# Editing a nanobody against B3QQE0

The target is the protein with UniProt accession B3QQE0.

Target sequence: MKINLDRTSSGFCIGVQGTIHVAEEKLNQSGELYCLGDVVHNEVEVKRLEALGMETIDIPAFEELRDAEVLIRAHGEPPSTYETARRNNLAITDTTCPVVAKLQKTAKMLHQLGYQVIIYGKKIHPEVIGINGQCNDEGVVIKHPDLSDEAEIAPLDLGRKTALISQTTMDVPGFYELKKNLEKLFAEHGHRNPGTKSGEWMAVRDIDITSEKTGGRAMPELVYKDTICRQVSSRNGKLRDFALANDCIVFAAGRKSSNGQVLYSICKDANPHSYFIEDVDEIQPEWFVGENGKPVESVGICGATSTPMWLLEKVANYIGKTFGDDSGNPDA

Starting nanobody, numbered sequentially rather than by an antibody scheme: EVQLVESGGGVVQPGRSLRLSCAASGFTFSDYAMHWVRQAPGKGLEWIGWIYTSGSTFYNPSLKSLVTISRDDSTNTLYLQMNSLRAEDTAIYYCARVHIEYTGDAFDIWGKGTLVTVSS

Computed backbone of the complex, before any changes:
């Protein structure tokens, strides 16, 4: 039984790697660190860092905290979090992913330019809360690209100049489906960019949005910016190929990870012998037995952008030691 | 106008140290995470590391022991300290406001670079 570990499309994205690195450095220096919310959507990794002295706190605890150091995780926080930190004399270690921080500034600038900001995303997700905070919580959050949820679209002012952006971890096809449906909805209301017969919205660049001091050109009434992280979205095709290349798949992720659930569904669709775990104690022996009662010839091990590589290596080692060595030890 | 201007490059002997500077203007420097990137002759762009607004740093693991990034928000200046330089560190070094892996905006907010040549 050959064990294949996906090192190219699994494990922390670079933004999460930065957050975990900074958290570890702080813990090595002081032995204590507060983190507002789970540092990553992977309970195994959160517990590892808590054993080093990290304490995960929620908003009520954060509002009571005084004279301490608090890590801001990769998802980022709304402006009100930083105001509370200043009021409470907290030392903020801000590890907001640079992609998320850039998106927050994009949202802020669009709002300051007078745009009604539409956010493709999940309303309760920490990243969306941070983005919408940049818009004074006036952003319209839409999760369903087909506009089927009347409550999501009810706040829209169809006559107002409008900008569409996305939570960084949403799906690309859904974003463009939403864009097309919004174009139709606004055009049916009589609102389209001047000089266009199609009602299409205009793509804008970061330099157009952030050039406030240089006096940029007039931006159109209806605009969009595809803010989906390609490091995250590019993994889908590679993971599908990996799942097809192995007899069975063991996928490790935190159950709270939205990216983990999307990637697991891709594995399961490509290979019905795909199994979700959080850690090695969930592995079942029958997963590695083929139709003829013999061990499967290959096992693929993969995970999400919130899964640490050390956990994937632990899974590979556990399977190799526990369920056989029919060709030698591939990772020993 | 938004500008990033690198300086401090030049010819240096192997094993020596060099400090690069990046002067920023036309934007609120303290609001941005800042990045260093390099391009060796005939090679693609290589990310060196970044520094958060808090001053915390994160480096390319292959360069971690060789580089230190710092910032001075009072002078709008980003620094790269490089130690124990090797011939393979010969490159054009750029500072940037935008991480190169996410770029449709590669020419937006980065400097023209400073050449570092490591040779005996």
């Amino acid at each position: 039984m050959k064990i294949n570990l996906d090192r190219t499309s699994s494990g922390f994205c670079i933004g999460v790697q930065g957050t975990i690195h900074v958290a570890e450095e702080k813990l090595n220096q002081s032995g204590e660190l507060y983190c507002l919310g789970d540092v990553v959507h992977n309970e195994v990794e959160v517990k590892r860092l808590e054993a080093l002295g990290m304490e995960t706190i929620d908003i009520p605890a954060f509002e009571e905290l005084r004279d301490a150091e608090v890590l801001i995780r990769a998802h980022g926080e709304p402006p009100s979090t930083y105001e509370t930190a200043r009021r409470n004399n907290l030392a903020i270690t801000d590890t907001t992913c640079p992609v998320v921080a850039k998106l927050q500034k994009t949202a802020k600038m669009l709002h300051q330019l007078g745009y009604q900001v539409i956010i493709y995303g999940k309303k309760i997700h920490p990243e969306v809360i941070g983005i919408n905070g940049q818009c004074n919580d006036e952003g319209v959050v839409i999760k369903h690209p087909d506009l089927s949820d009347e409550a999501e679209i009810a706040p829209l002012d169809l006559g107002r100049k409008t900008a569409l952006i996305s939570q960084t971890t949403m799906d690309v096809p859904g974003f463009y489906e939403l864009k097309k449906n919004l174009e139709k909805l606004f055009a049916e209301h009589g609102h389209r960019n001047p000089g266009t017969k199609s009602g299409e919205w205009m793509a804008v660049r970061d330099i157009d949005i952030t050039s406030e001091k240089t006096g940029g050109r007039a931006m159109p009434e209806l605009v969009y910016k595809d803010t989906i992280c390609r490091q995250v979205s590019s993994r889908n095709g590679k993971l599908r190929d990996f799942a097809l290349a192995n007899d069975c798949i063991v996928f490790a992720a935190g159950r709270k990870s939205s990216n983990g659930q999307v990637l697991y569904s891709i594995c399961k669709d490509a290979n019905p012998h795909s199994y979700f775990i959080e850690d090695v104690d969930e592995i079942q022996p029958e997963w590695f037995v083929g139709e003829n009662g013999k061990p499967v010839e290959s096992v693929g091990i993969c995970g999400a952008t919130s899964t640490p590589m050390w956990l994937l290596e632990k899974v590979a080692n556990y399977i190799g030691k526990t369920f056989g060595d029919d060709s030698g030890n591939p990772d020993a | 106008e938004v500008q990033l201007v690198e300086s401090g490059g030049g010819v240096v002997q192997p094993g020596r140290s060099l400090r690069l500077s990046c002067a920023a203007s036309g934007f609120t420097f303290s609001d941005y995470a800042m990045h260093w990137v390099r391009q060796a002759p005939g090679k693609g762009l290589e990310w060196i590391g970044w520094i958060y607004t808090s001053g915390s740093t994160f480096y390319n693991p292959s360069l971690k022991s060789l580089v230190t990034i710092s910032r001075d928000d009072s002078t709008n200046t980003l620094y790269l300290q490089m130690n124990s330089l090797r011939a393979e560190d010969t490159a054009i070094y750029y500072c940037a406001r935008v991480h190169i892996e996410y770029t449709g905006d590669a020419f937006d907010i980065w400097g023209k670079g400073t050449l570092v040549t490591v040779s005996s």

All structures and binding effects described here come from computation, and none has been measured.

1. Under the Trp50Asn + Thr53Tyr variant, interaction with the target is predicted to be disfavoured. The binder's Trp50, in CDR2, rests against the target's Ile14 and Pro98, while the small, polar asparagine finds no lasting partner. The pose changes, and Tyr53 meets the target's Lys122 and Met170, whereas threonine only grazed Asp94. Losing the large ring may unseat the binder, though either edit could be responsible.

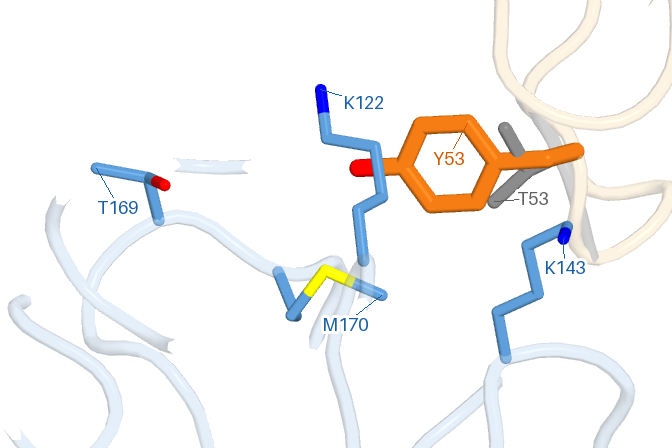
Thr53Tyr near target Lys122 and Met170, with the old binder laid onto the new pose, the old side chain gray, the new one orange and target residues blue. Only one of the repeated predictions is pictured each time, with dashes for its possible hydrogen bonds; the text counts only contacts that most of the models share.

2. Thr53Arg is probably a better binder, according to the prediction. Where threonine hardly reached the target's Asp94, the long, positive arginine forms a salt bridge with it, a likely source of the gain. Elsewhere, the binder's Val2 meets target Ile207, and its Gly26 makes a backbone hydrogen bond with target Glu212. This becomes the working design.

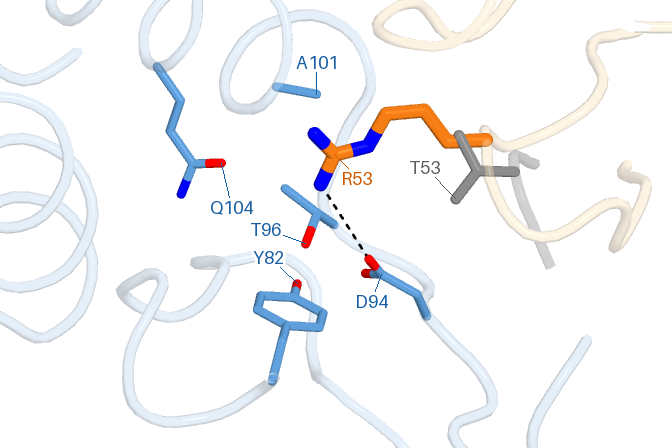
Thr53Arg with target Tyr82, Asp94 and Thr96.

3. Adding Asp31Glu + Arg53Lys should make predicted binding far weaker. In the working design, Asp31 in CDR1 forms a salt bridge with target Lys105, as Arg53 does with target Asp94. Both edits preserve charge, yet the variant has no reliable pose. Side-chain length and shape may therefore matter too, although the two edits cannot be judged separately.

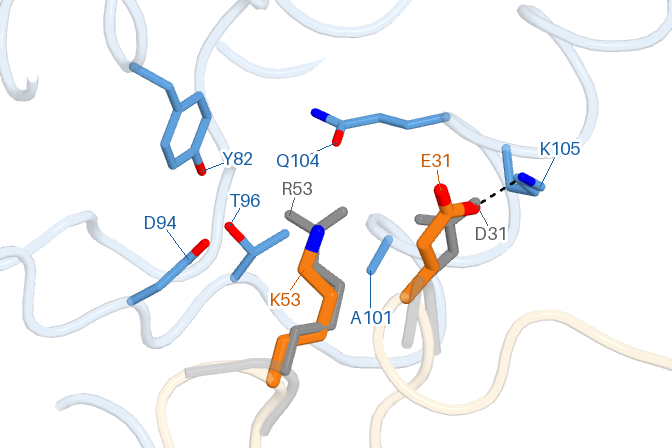
Arg53Lys and Asp31Glu with target Asp94, Gln104 and Lys105.

4. With Val98Asp + Glu101Ser, both in CDR3, the interaction is expected to be strongly disfavoured. Beforehand, Val98 only brushes target Lys102, and Glu101 hydrogen bonds to target Gln231. Afterwards, the binder cannot be placed with confidence. Serine may be too short to replace glutamate, but there are no dependable new contacts to test that idea.

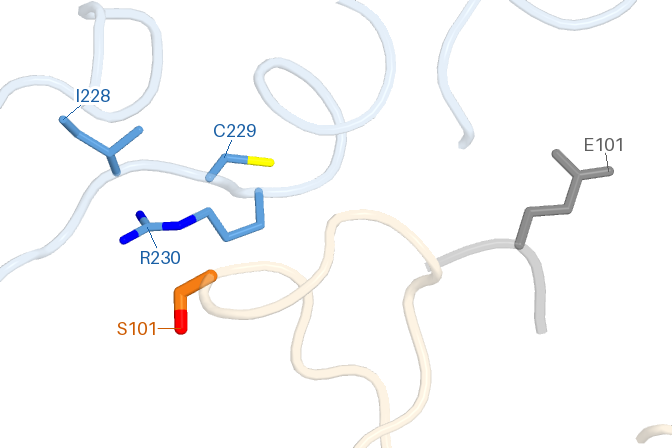
Glu101Ser with target Ile228, Cys229 and Arg230, the old binder laid onto the new pose.

5. Asp31Glu + Ile100Leu + Ile109Tyr is modelled as a probably worse binder. Position 31 loses its salt bridge to target Lys105, and the nanobody sits differently. In CDR3, Leu100 lies against the target's Tyr82 and Thr96, where isoleucine had no stable partner, while position 109 remains unengaged. The new packing apparently does not make up for what is lost.

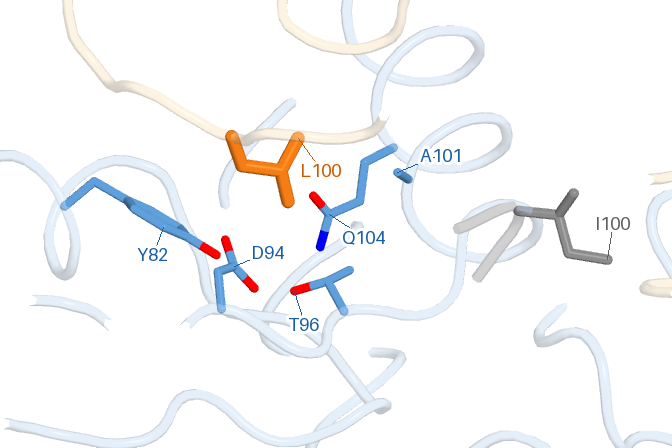
Ile100Leu with target Tyr82 and Thr96, the old binder laid onto the new pose.

6. Adding Thr103Tyr + Ile109Tyr to CDR3 is expected to make binding much weaker. Neither original residue holds a steady contact, and of the two tyrosines only Tyr109 finds one, on target Ile207. Meanwhile, the binder's Val2 leaves target Ile207 and Ser211, and its Gly26 loses the bond to target Glu212. Tyr109 may displace the binder's N-terminus, but that exchange does not clearly explain so large a drop.

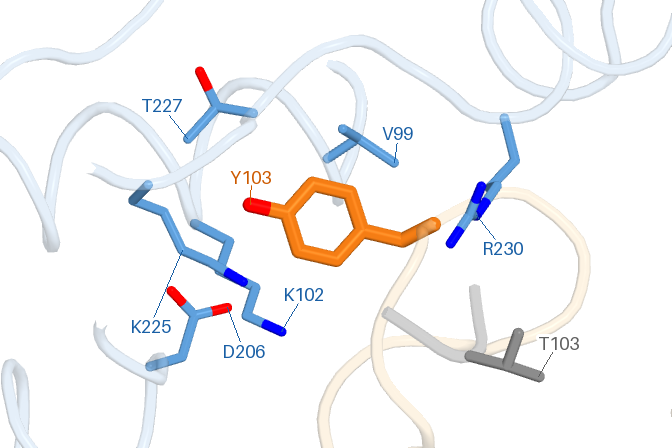
Thr103Tyr with target Lys225, Thr227 and Arg230, the old binder laid onto the new pose.

7. Under the Ser56Tyr variant, the predicted interaction is essentially unaffected. This CDR2 position keeps its contact with target Val22, and the ring also reaches target Thr93. New salt bridges appear elsewhere, but the binder's Phe58 and His99 both come away from target Ile14. Gains and losses may cancel, and the working design still carries only Thr53Arg.

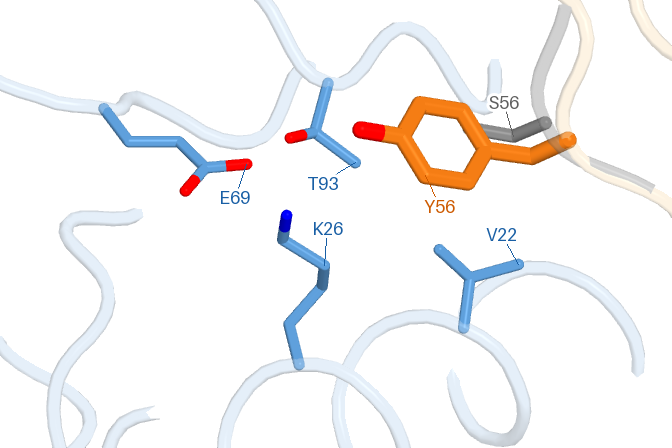
Ser56Tyr with target Val22, Lys26 and Thr93.

8. For Ala33Thr + His99Tyr + Ile109Tyr, the forecast is a better binder. Thr33 in CDR1 sits on target Pro98 as alanine did, perhaps filling the space more fully. In CDR3, Tyr99 gives up histidine's contact with target Ile14, while Tyr109 settles on target Ile207. The binder's Val2 and Gly26 lose the same contacts as in variant 6, so that loss alone is unlikely to explain the earlier drop. All three edits enter the working design, with no single one shown to be the cause.

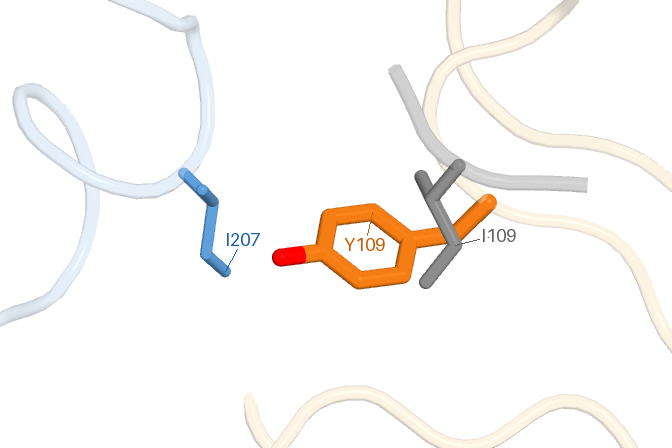
Ile109Tyr with target Ile207.

9. Adding Trp50Tyr + Tyr52Phe + Phe58Gly should weaken computed binding greatly. These CDR2 rings cover a broad patch of the target: Trp50 lies on Ile14, Gly15 and Pro98, Tyr52 on Val22, Asp94 and Thr95, and Phe58 on Ile14, Gln17, Gly18 and His21. The edits shrink one ring, strip a hydroxyl from another and remove the third, leaving no trustworthy pose. The target's helical glycines probably expose a surface that large, flat side chains cover well.

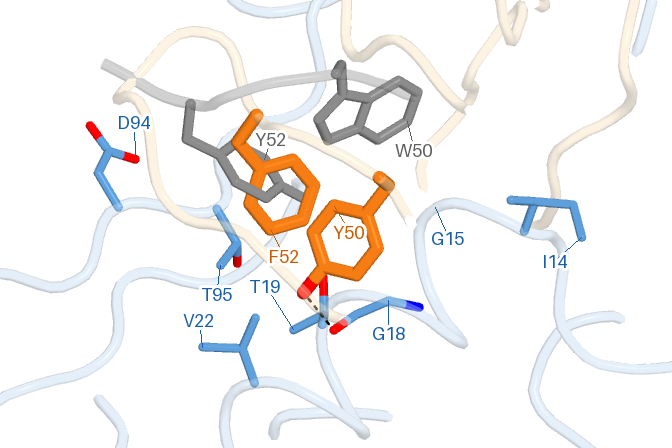
Tyr52Phe and Trp50Tyr with target Ile14, Gly15, Val22 and Thr95.

10. Asp105Glu is probably a neutral change, going by the prediction. Neither acid makes a persistent target contact from this CDR3 position, so the added length plausibly has little to act on. A few contacts shift elsewhere with no net effect, and the working design keeps Asp105.

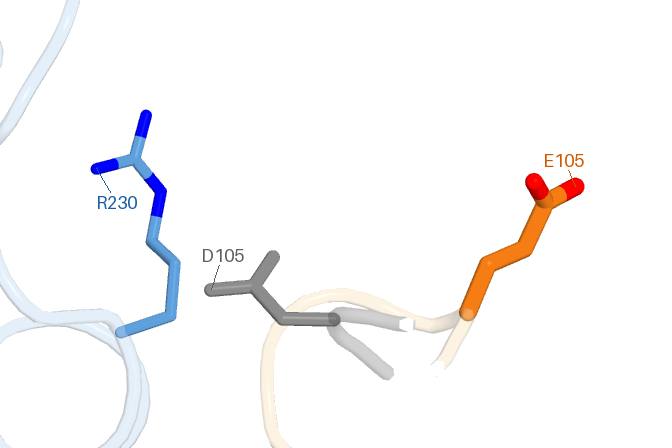
Asp105Glu with target Arg230.

11. Under Tyr99His + Tyr109Ile, which restores two starting residues, the interaction is predicted to be slightly disfavoured. His99 only skims target Ile14, and Ile109 touches target Ile207 as tyrosine did. Elsewhere, the binder's Val98 loses target Lys102, and its Tyr102 loses target Gln231. Since Thr33 is unchanged, the two tyrosines together seem to offer a small benefit, and both stay.

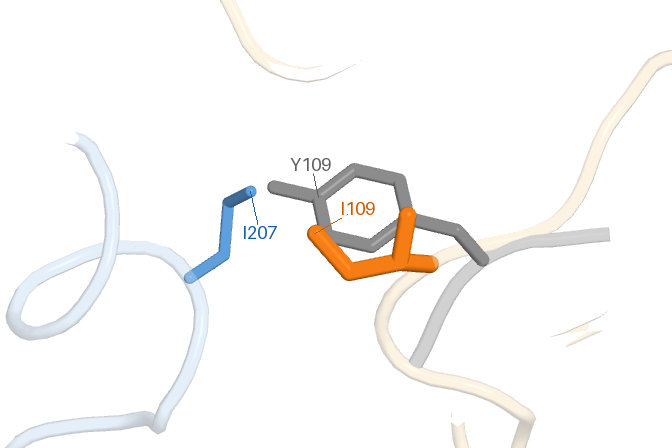
Tyr109Ile with target Ile207.

12. Adding Asp31Glu + Val98Asp + Thr103Trp should leave modelled binding about the same. Glu31 keeps the salt bridge to target Lys105, and Asp98 stays against target Lys102. Trp103 lies on the target's Asp226 and Thr227, where threonine scarcely met Arg230. However, the binder's Arg53 and Arg97 now approach target Lys105 and Lys102, respectively, and some packing on target Pro98 and Ile14 is lost. Repulsion and lost contacts may offset the tryptophan, and the variant is set aside.

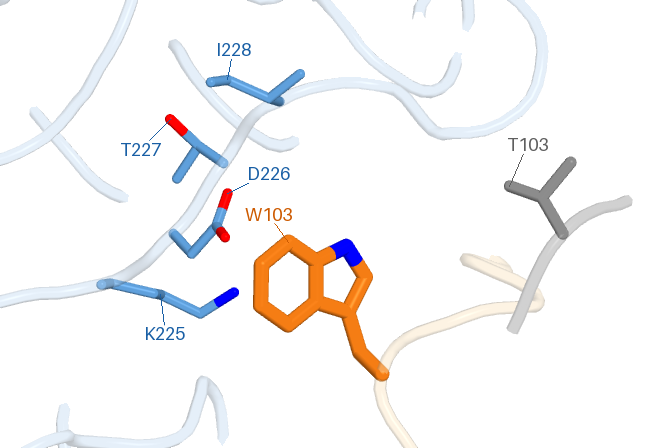
Thr103Trp with target Asp226 and Thr227, the old binder laid onto the new pose.

13. Val98Asp + Ala106Gly is computed to be a probably better binder. Asp98 lies against target Lys102 as valine did, and the binder's Ile100 now joins it there. Position 106, also in CDR3, has no regular target contact before or after. An acid should suit the neighbouring lysine, and glycine may help the loop settle. Still, Val98Asp also appears in variants 4 and 12 without a gain, so any benefit seems to depend on the accompanying edits. Both edits join the working design.

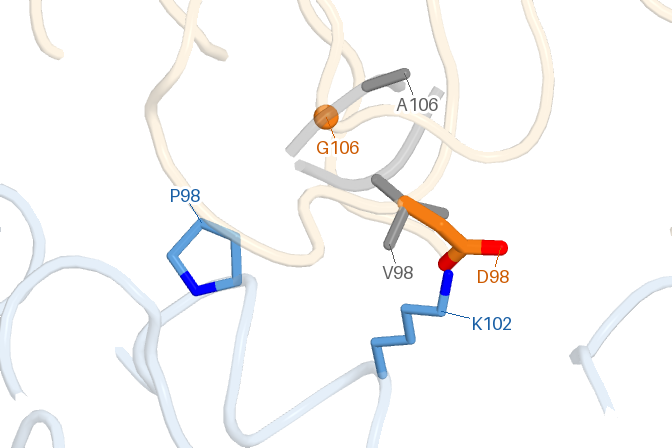
Val98Asp and Ala106Gly with target Pro98 and Lys102.

14. With Tyr52Ser + Phe58Tyr, interaction with the target is predicted to be heavily disfavoured. In the working design, Tyr52 covers target Val22 and Thr95, while Phe58 lies along the target helix from Ile14 to His21. The variant yields no convincing pose. Serine removes a ring and tyrosine adds a hydroxyl that may not fit, so either could disturb the patch altered in variant 9.

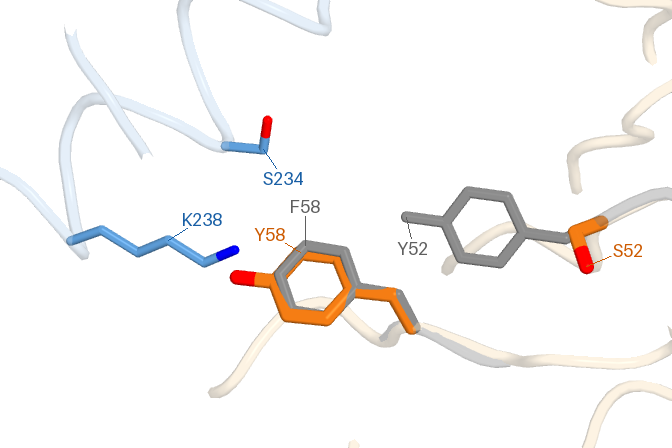
Phe58Tyr and Tyr52Ser with target Ser234 and Lys238, the old binder laid onto the new pose.

The best design overall is variant 13, which carries Ala33Thr + Thr53Arg + Val98Asp + His99Tyr + Ala106Gly + Ile109Tyr. It is predicted to bind far better than the starting nanobody, with moderate confidence in the modelled interface.

Final sequence: EVQLVESGGGVVQPGRSLRLSCAASGFTFSDYTMHWVRQAPGKGLEWIGWIYRSGSTFYNPSLKSLVTISRDDSTNTLYLQMNSLRAEDTAIYYCARDYIEYTGDGFDYWGKGTLVTVSS

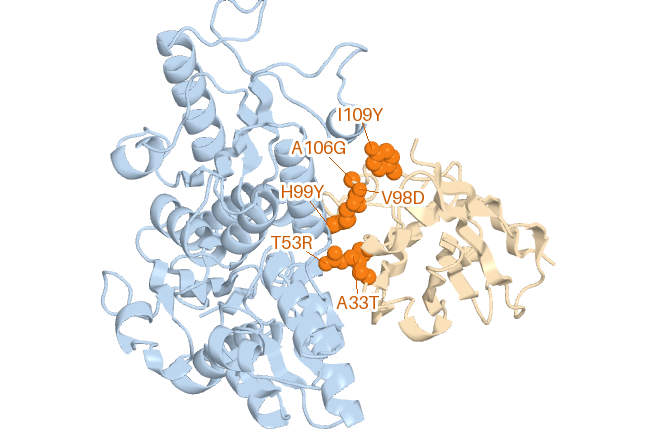
The whole final complex, with the target pale blue, the binder pale orange and side chains that differ from the start as orange spheres.

The predictions favour a binder that covers the target's Ile14 to Val22 helix and Pro98 with aromatic side chains. Trp50, Tyr52 and Phe58 form this core, supported by His35, Trp47 and the smaller Thr33. Around it, they favour complementary charges. Arginine at binder position 53, facing target Asp94, is the only edit that improves the design when tried alone. In the final model, the binder's Asp98 and Asp108 meet target Lys102, and its Glu101 pairs with target Arg230. Further packing comes from the binder's Tyr32, Ile100, Tyr102 and Tyr109, on target Lys105, Lys102, Ile14 and Ile207, respectively.

The predictions argue against removing CDR2 rings, since every variant that does so fares worse, although always alongside other edits. They also urge caution with charge-preserving swaps at salt bridges and with shortening Glu101. Extra bulk at binder positions 56 and 103 brings no predicted gain in the variants tried, even when it adds contacts.